# Editing a nanobody against a DUF1292 domain-containing protein

A phenylalanine on one of the target's strands stood out at this site, with several nanobody side chains gathered around it. The target was a DUF1292 domain-containing protein from Bacteroidota. Nothing here was measured in a lab: all structures and binding outcomes are computed predictions.

Target sequence: MAKKRVVIDYDKLPEDTINRIKMVYPDGYEDNLITFTNAEGRYISALPFETEEIYYLIRMTAGEARQIVKDDDDFDSEGKLRGDFADEVEADDAEDEESEEYLDDNYDEAENVKDEPYEE

Starting nanobody: QLQLQESGPGLVKPSETLSLTCTVSGGSVSSIYDQWGWIRQPPGKGLEWIGHIIGSVFTFYEPSLENRVTISVDTSKNQFSLKLSSVTAADTAVYYCARDLFRDRVSHRGQGTLVTVSS

Predicted starting complex, target first:
């Protein structure tokens, strides 16, 4: 069975998913962006992220990637994820086992979603 | 150093399926950071985007070809492929496989292979 495929904006992701992304990209997101052409012929910048169940393409420009890291208290002033992040996330998951009330997952629409112009 | 090489038949009969393979060396077709795809150049025309695949999973196809095209990956052979069904003379072109494919430009591509659709 093929994994679910999602193209989504960063601010639409649940916190649990964002925490997993931070652990994969502890030096920030900007250097890991890919650029591709969507079905409508527009250039998209996105951060790839794969789980056991879902492949994500998380739309963000290089400027947005820098701002996301700058605004996130889990990253230091050099853009590096704090060293105790994984331990703290595991403690929160154990305490808050049912906290994630929803996962906004627009699977079929996300595969061929019309890209929003964010680099113009 | 990344290298891409197309292979497959140069002659295909009308209504049959065009099938090409791209062999990749110096990179991995399964990388989630790369896109792999196909373009073509019909005689006397510019390059036409066919489609591409990202992370062996996300496929994007030119809408006019979508119902006839399949792009797939064979990670064990480090290859990706193109199948274009129900071909006509309009599908005669030089076909290129590519990494980091955009509709109007390509950063890396193979040498190209001419495929002629003819009786």
């Amino acid at each position: 069975m093929a994994k679910k495929r999602v193209v989504i904006d960063y601010d639409k992701l649940p916190e649990d998913t964002i925490n997993r992304i931070k652990m994969v990209y502890p030096d920030g997101y900007e250097d890991n962006l890919i650029t591709f052409t969507n079905a409508e012929g527009r250039y998209i910048s996105a951060l790839p992220f794969e789980t056991e169940e879902i492949y994500y393409l998380i739309r963000m420009t290089a400027g947005e990637a820098r701002q996301i890291v700058k605004d996130d208290d889990d990253f230091d002033s050099e853009g590096k994820l704090r060293g105790d992040f994984a331990d703290e996330v595991e403690a929160d998951d154990a305490e808050d086992e049912e906290s994630e009330e929803y996962l906004d997952d627009n699977y079929d629409e996300a595969e061929n979603v019309k890209d929003e112009p964010y680099e113009e | 150093q990344l290298q891409l090489q197309e292979s497959g038949p140069g002659l295909v009969k009308p209504s049959e399926t065009l099938s090409l393979t791209c062999t990749v060396s110096g990179g991995s077709v399964s990388s989630i950071y790369d896109q792999w795809g196909w373009i073509r150049q019909p005689p006397g025309k510019g390059l036409e985007w066919i489609g591409h695949i990202i992370g062996s999973v996300f496929t994007f196809y030119e809408p006019s070809l979508e119902n006839r095209v399949t792009i797939s990956v064979d990670t064990s052979k480090n290859q990706f492929s193109l199948k274009l069904s129900s071909v006509t003379a309009a599908d005669t072109a030089v076909y290129y496989c590519a990494r980091d494919l955009f509709r109007d430009r390509v950063s890396h591509r193979g040498q190209g292979t001419l495929v002629t659709v003819s009786s």

Numbering runs sequentially along each chain rather than by an antibody scheme, making that phenylalanine target Phe36. Every edit was made on the nanobody, starting from the best design so far, called the baseline.

## Trial 1: Ile54Val and Gly55Ala

Ile54Val and Gly55Ala, neighbours in CDR2, came out ahead in the prediction and entered the baseline. The shorter Val54 kept contact with target Phe36 but let go of Ile34, while Ala55 lost glycine's faint contact with target Tyr55. The nanobody shifted, bringing its framework Trp49 against target Ala39 and breaking the hydrogen bond from its Tyr33 to target Tyr25. A better overall seating may explain the gain, but neither edit could be credited alone.

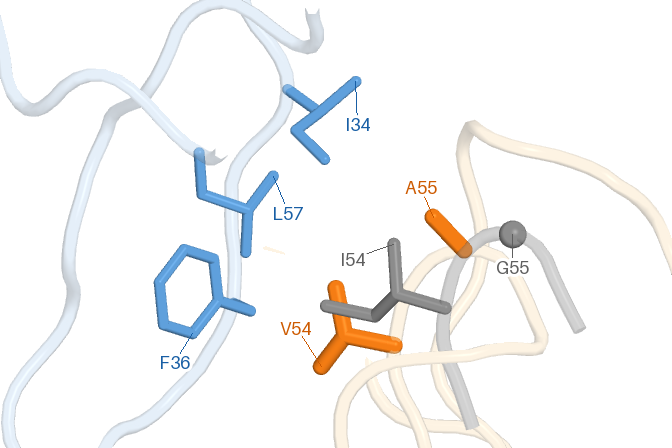
Ile54Val and Gly55Ala, with old side chains in gray, new ones in orange, and target Ile34, Phe36 and Leu57 in blue. Each close-up shows one of several predicted models, with close polar atoms joined by dashes; a bond that most other predictions lack is treated as absent in the text.

## Trial 2: Phe58Ser and Arg105Glu

Combining Phe58Ser in CDR2 with Arg105Glu in CDR3 left the design far behind, with no reliably predicted binding arrangement. Phe58 had nestled among target Arg5, Val6, Val7, Tyr55, Tyr56 and Leu57, whereas Arg105 only grazed target Tyr43. Losing the ring was the likelier cause, although the charge reversal may have contributed.

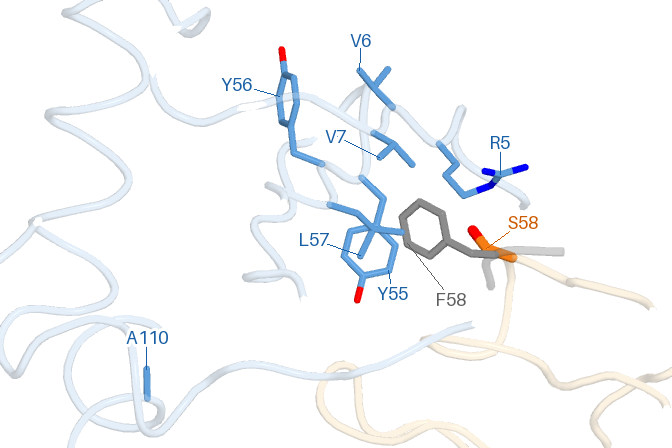
Phe58Ser beside target Arg5 to Val7 and Tyr55 to Leu57.

## Trial 3: Arg105Lys

Arg105Lys came out level in the prediction and was not kept. Lysine preserved the positive charge and the marginal contact with target Tyr43. Binder Arg103 picked up contact with target Thr37 and a hydrogen bond to the Ala39 backbone, without net benefit.

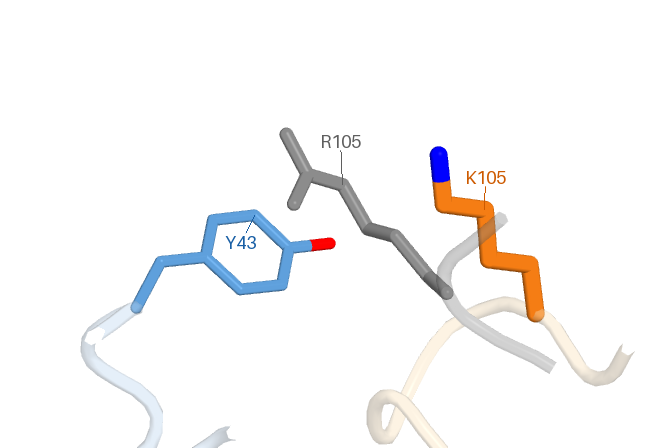
Arg105Lys beside target Tyr43.

## Trial 4: Phe58Trp

With Phe58Trp, the design fell behind in the prediction. Tryptophan reached most of the same target residues, but lost Tyr56, and the nanobody moved. The larger ring probably fitted this patch less neatly.

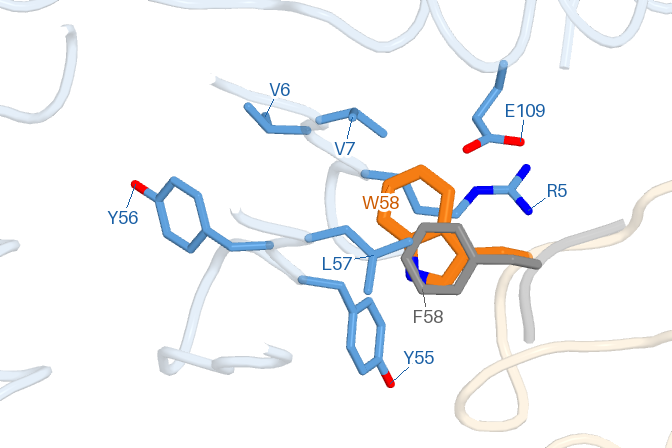
Phe58Trp with target Arg5 to Val7 and Tyr55 to Leu57.

## Trial 5: His52Thr

The CDR2 edit His52Thr finished about even with the baseline, so histidine stayed. His52 had leaned on target Thr37 and hydrogen-bonded to its backbone, while threonine found no lasting partner. Gains elsewhere may have compensated: binder Tyr33 bonded to target Tyr25 again, and binder Val54 and Arg103 met target Leu57 and Tyr43, respectively.

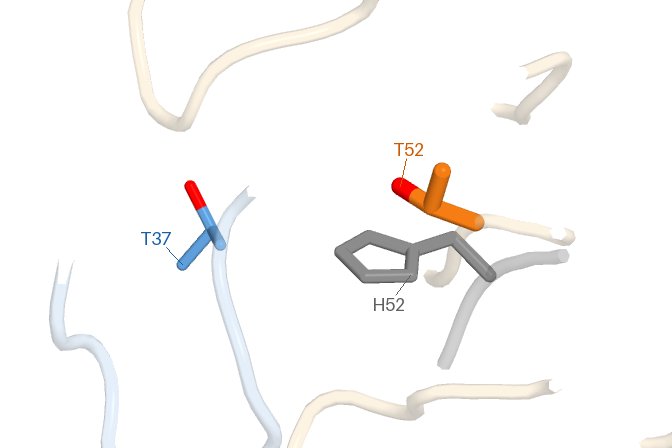
His52Thr next to target Thr37.

## Trial 6: Phe60Met

Phe60Met, also in CDR2, came out far behind in the prediction. Phe60 had rested against target Phe36 and Asn38, and the variant could not be placed with confidence. A flexible chain was presumably a poor substitute for a flat ring against another aromatic residue.

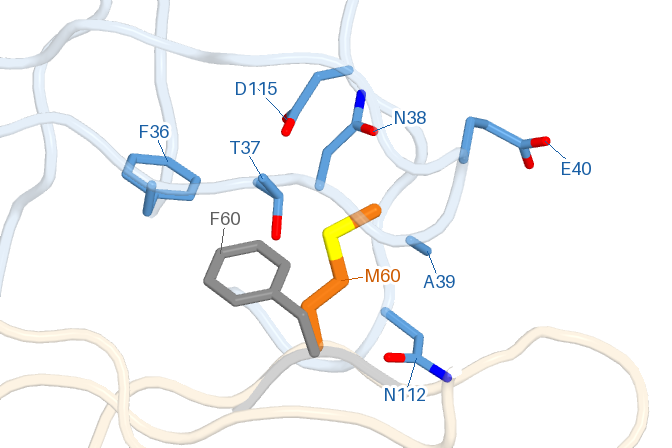
Phe60Met laid onto the earlier design's pose, near target Phe36 to Glu40.

## Trial 7: Gln35Asn and Phe102Tyr

The prediction put Gln35Asn in CDR1 plus Phe102Tyr in CDR3 level with the baseline, and neither was retained. Position 35 traded contact with target Phe36 for a hydrogen bond to the target Thr35 backbone. Tyr102 stayed against target Tyr43 but lost Thr35. The edits may have been neutral or may have cancelled out.

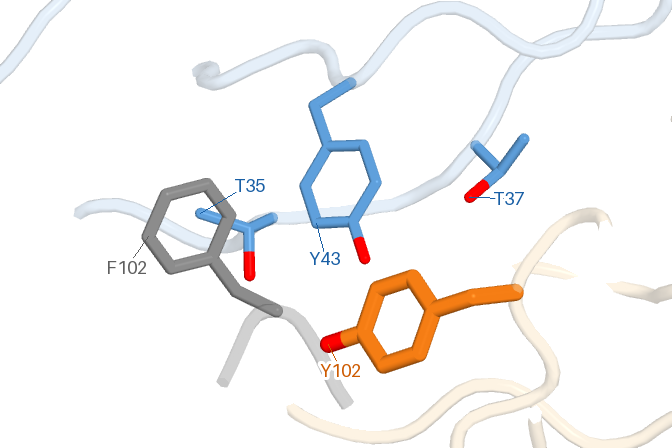
Phe102Tyr near target Thr35, Thr37 and Tyr43, with the old binder laid onto the new pose.

## Trial 8: Val54Met

Val54Met landed far behind in the prediction. Valine had sat against target Phe36, and methionine gave no trustworthy complex, suggesting little room for a longer side chain.

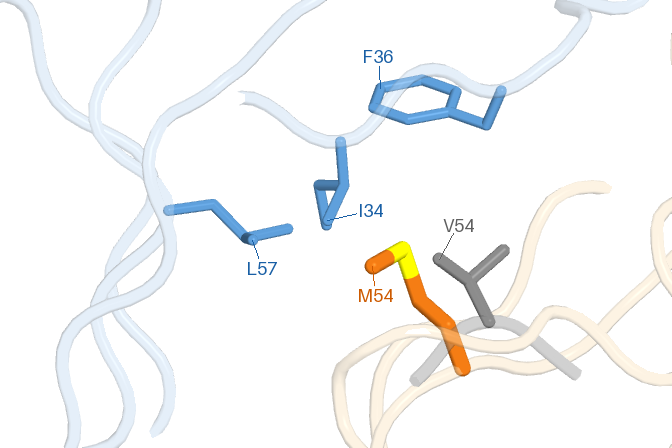
Val54Met near target Ile34, Phe36 and Leu57.

## Trial 9: Val54Ile

The reversion Val54Ile also came out far behind, with no dependable placement. It added just one carbon beside target Phe36, and the starting design had accommodated that isoleucine alongside binder Gly55. The space available at position 54 therefore seemed to depend on its neighbour, with Ala55 favoring valine.

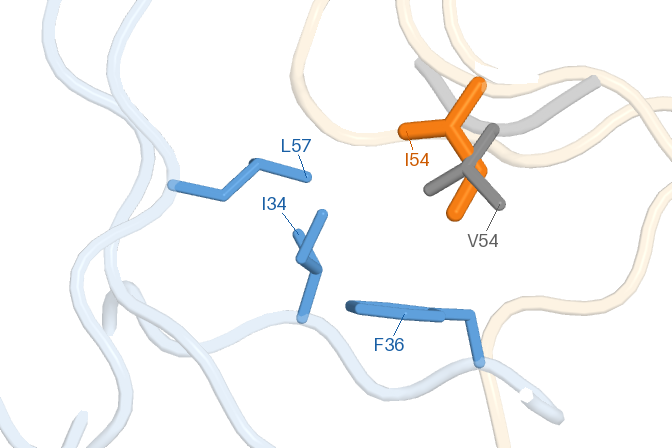
Val54Ile with target Ile34, Phe36 and Leu57.

## Trial 10: Phe60Leu

Phe60Leu put the design far behind in the prediction and left its position on the target uncertain. Leucine is hydrophobic too, so the contact with target Phe36 and Asn38 apparently relied on the ring's size or shape.

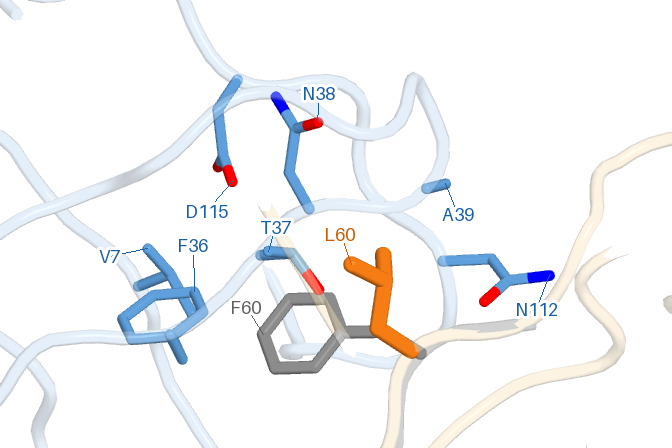
Phe60Leu laid onto the earlier design's pose, near target Val7 and Phe36 to Ala39.

## Trial 11: Val57Ala

Val57Ala in CDR2 came out ahead in the prediction and was carried forward. Alanine gave up valine's packing against target Arg5 but kept the backbone hydrogen bond to it, along with contact with target Tyr55. Binder Tyr33 regained its bond to target Tyr25. A backbone bond needs no bulky side chain, and trimming this one may have let the loop settle.

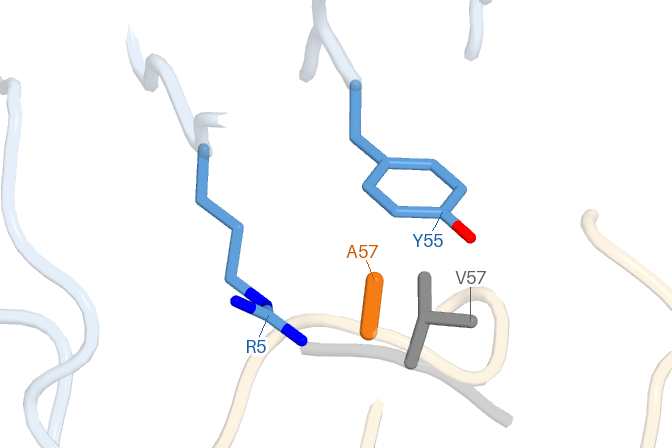
Val57Ala beside target Arg5 and Tyr55.

## Trial 12: His52Tyr

His52Tyr fell far behind, yielding no convincing predicted complex. In this baseline, histidine touched target Phe36 and Thr37 and bonded to the Thr37 backbone. Since threonine had earlier been tolerated without that bond, tyrosine's bulk was the more plausible problem.

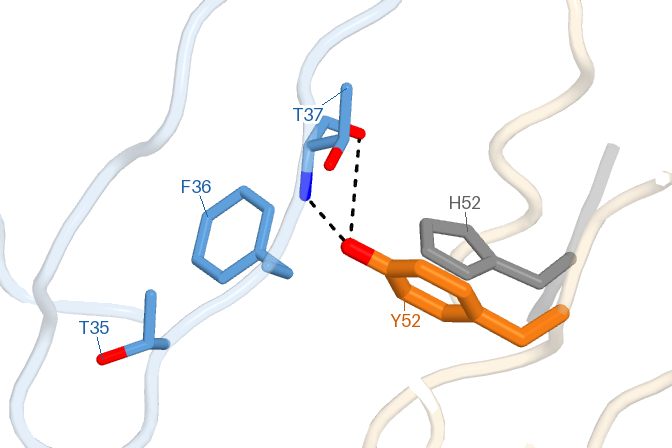
His52Tyr alongside target Thr35, Phe36 and Thr37.

## Trial 13: Gln35Val

Gln35Val moved ahead in the prediction and joined the baseline. Glutamine had bonded to the target Thr35 backbone and pressed against Phe36, whereas valine merely brushed both. Elsewhere, binder Val54 reached target Leu57, binder Phe102 met target Thr37, and the backbone of binder Arg103 bonded to that same threonine. The compact side chain may have helped by letting its neighbours approach.

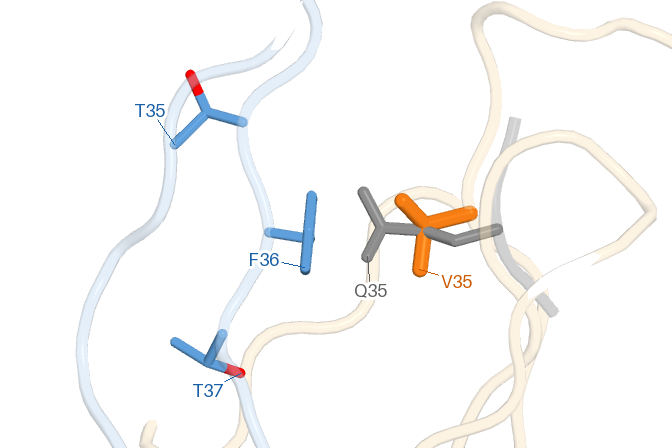
Gln35Val near target Thr35, Phe36 and Thr37.

## Trial 14: Val35Ile and Phe102Tyr

Together, Val35Ile and Phe102Tyr came out behind in the prediction. Ile35 made fuller contact with target Phe36, and binder Phe60 reached target Val113. However, Tyr102 lost target Thr37, and binder Asp104 no longer lay against target Tyr43. Added bulk may have displaced CDR3, though either edit could have been responsible.

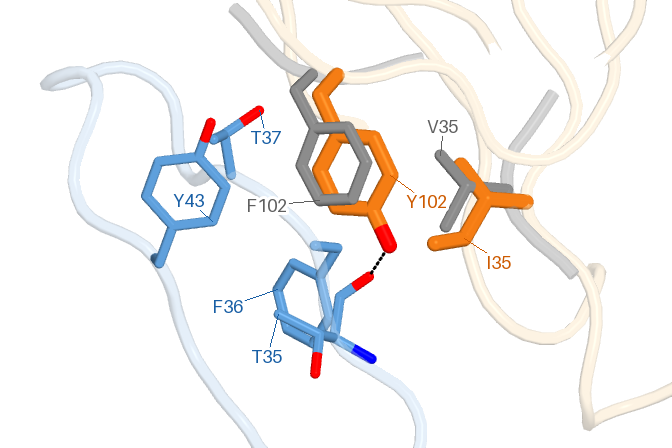
Val35Ile and Phe102Tyr with target Thr35, Phe36, Thr37 and Tyr43.

## Trial 15: Phe60Val

The prediction placed Phe60Val far behind. Valine still touched target Phe36 and Asn38 and added Ala39, while the backbone of binder Ala55 bonded to target Tyr55. But binder Tyr33, Val54 and Phe58 lost their respective links to target Tyr25, Leu57 and Val6. The ring at position 60 may thus have supported the wider interface.

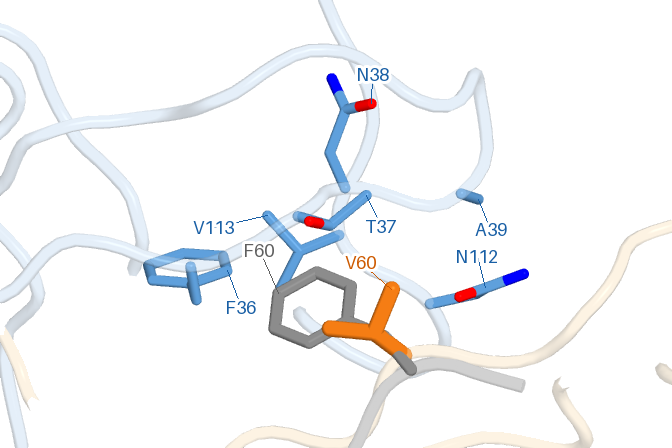
Phe60Val near target Phe36 to Ala39, Asn112 and Val113.

## Trial 16: Asp104Leu

Asp104Leu in CDR3 finished far behind in the prediction. Aspartate had both touched and hydrogen-bonded to target Tyr43, while leucine made no persistent contact. Hydrogen bonds from binder Arg103 to target Thr37 and binder Arg105 to target Tyr43 also disappeared, suggesting that the carboxylate had helped organize the loop.

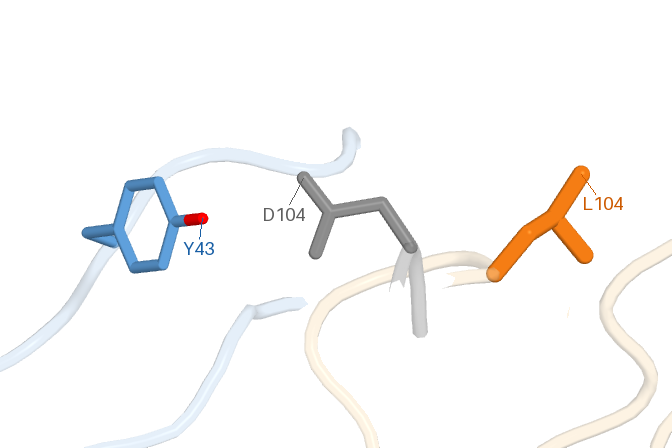
Asp104Leu beside target Tyr43.

## Trial 17: Ala55Gly and Asp104Gly

Pairing Ala55Gly with Asp104Gly sent the design far behind in the prediction. Gly55 exchanged light contacts with target Ile34, Pro48 and Leu57 for a backbone bond to target Tyr55. Gly104 lost target Tyr43, and despite some new contacts elsewhere, binder Phe102 left target Thr37 and binder Arg103 left target Ala39 and Gly41. The previous trial pointed to the missing aspartate, but the two edits were not separated.

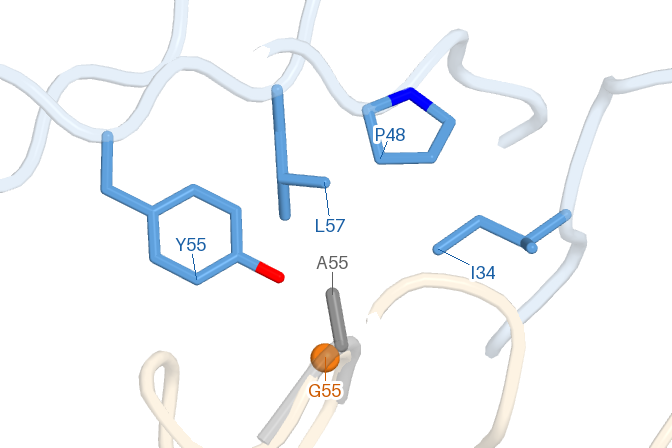
Ala55Gly with target Ile34, Pro48, Tyr55 and Leu57.

## The final design and what this target wants

The best design was the baseline from trial 13, carrying Gln35Val, Ile54Val, Gly55Ala and Val57Ala. It came out far ahead of the start in the prediction, with a confidently modelled interface.

Final nanobody: QLQLQESGPGLVKPSETLSLTCTVSGGSVSSIYDVWGWIRQPPGKGLEWIGHIVASAFTFYEPSLENRVTISVDTSKNQFSLKLSSVTAADTAVYYCARDLFRDRVSHRGQGTLVTVSS

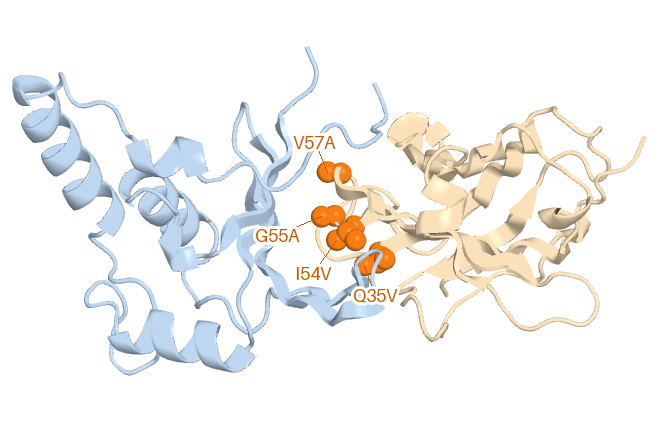
The whole final complex, with the target in pale blue, the binder in pale orange and side chains that differ from the start as orange spheres.

The predictions favored two phenylalanines on the binder: Phe58 against the target strands bearing Arg5 to Val7 and Tyr55 to Leu57, and Phe60 against target Phe36 and Asn38. In CDR3, they favored Asp104 as a polar partner for target Tyr43, with binder Phe102 and Arg103 engaging target Thr37. Around these anchors, compact binder side chains did best: valine at 35, valine at 54 paired with alanine at 55, and alanine at 57. Threonine at 52 and lysine at 105 were tolerated.

The predictions argued against adding bulk at binder positions 52, 54 or 58, replacing the Phe60 ring with an aliphatic chain, or removing the Asp104 carboxylate. Extra contacts at an edited position were no guarantee of better predicted binding, so each edit is best judged by what happens across the whole interface.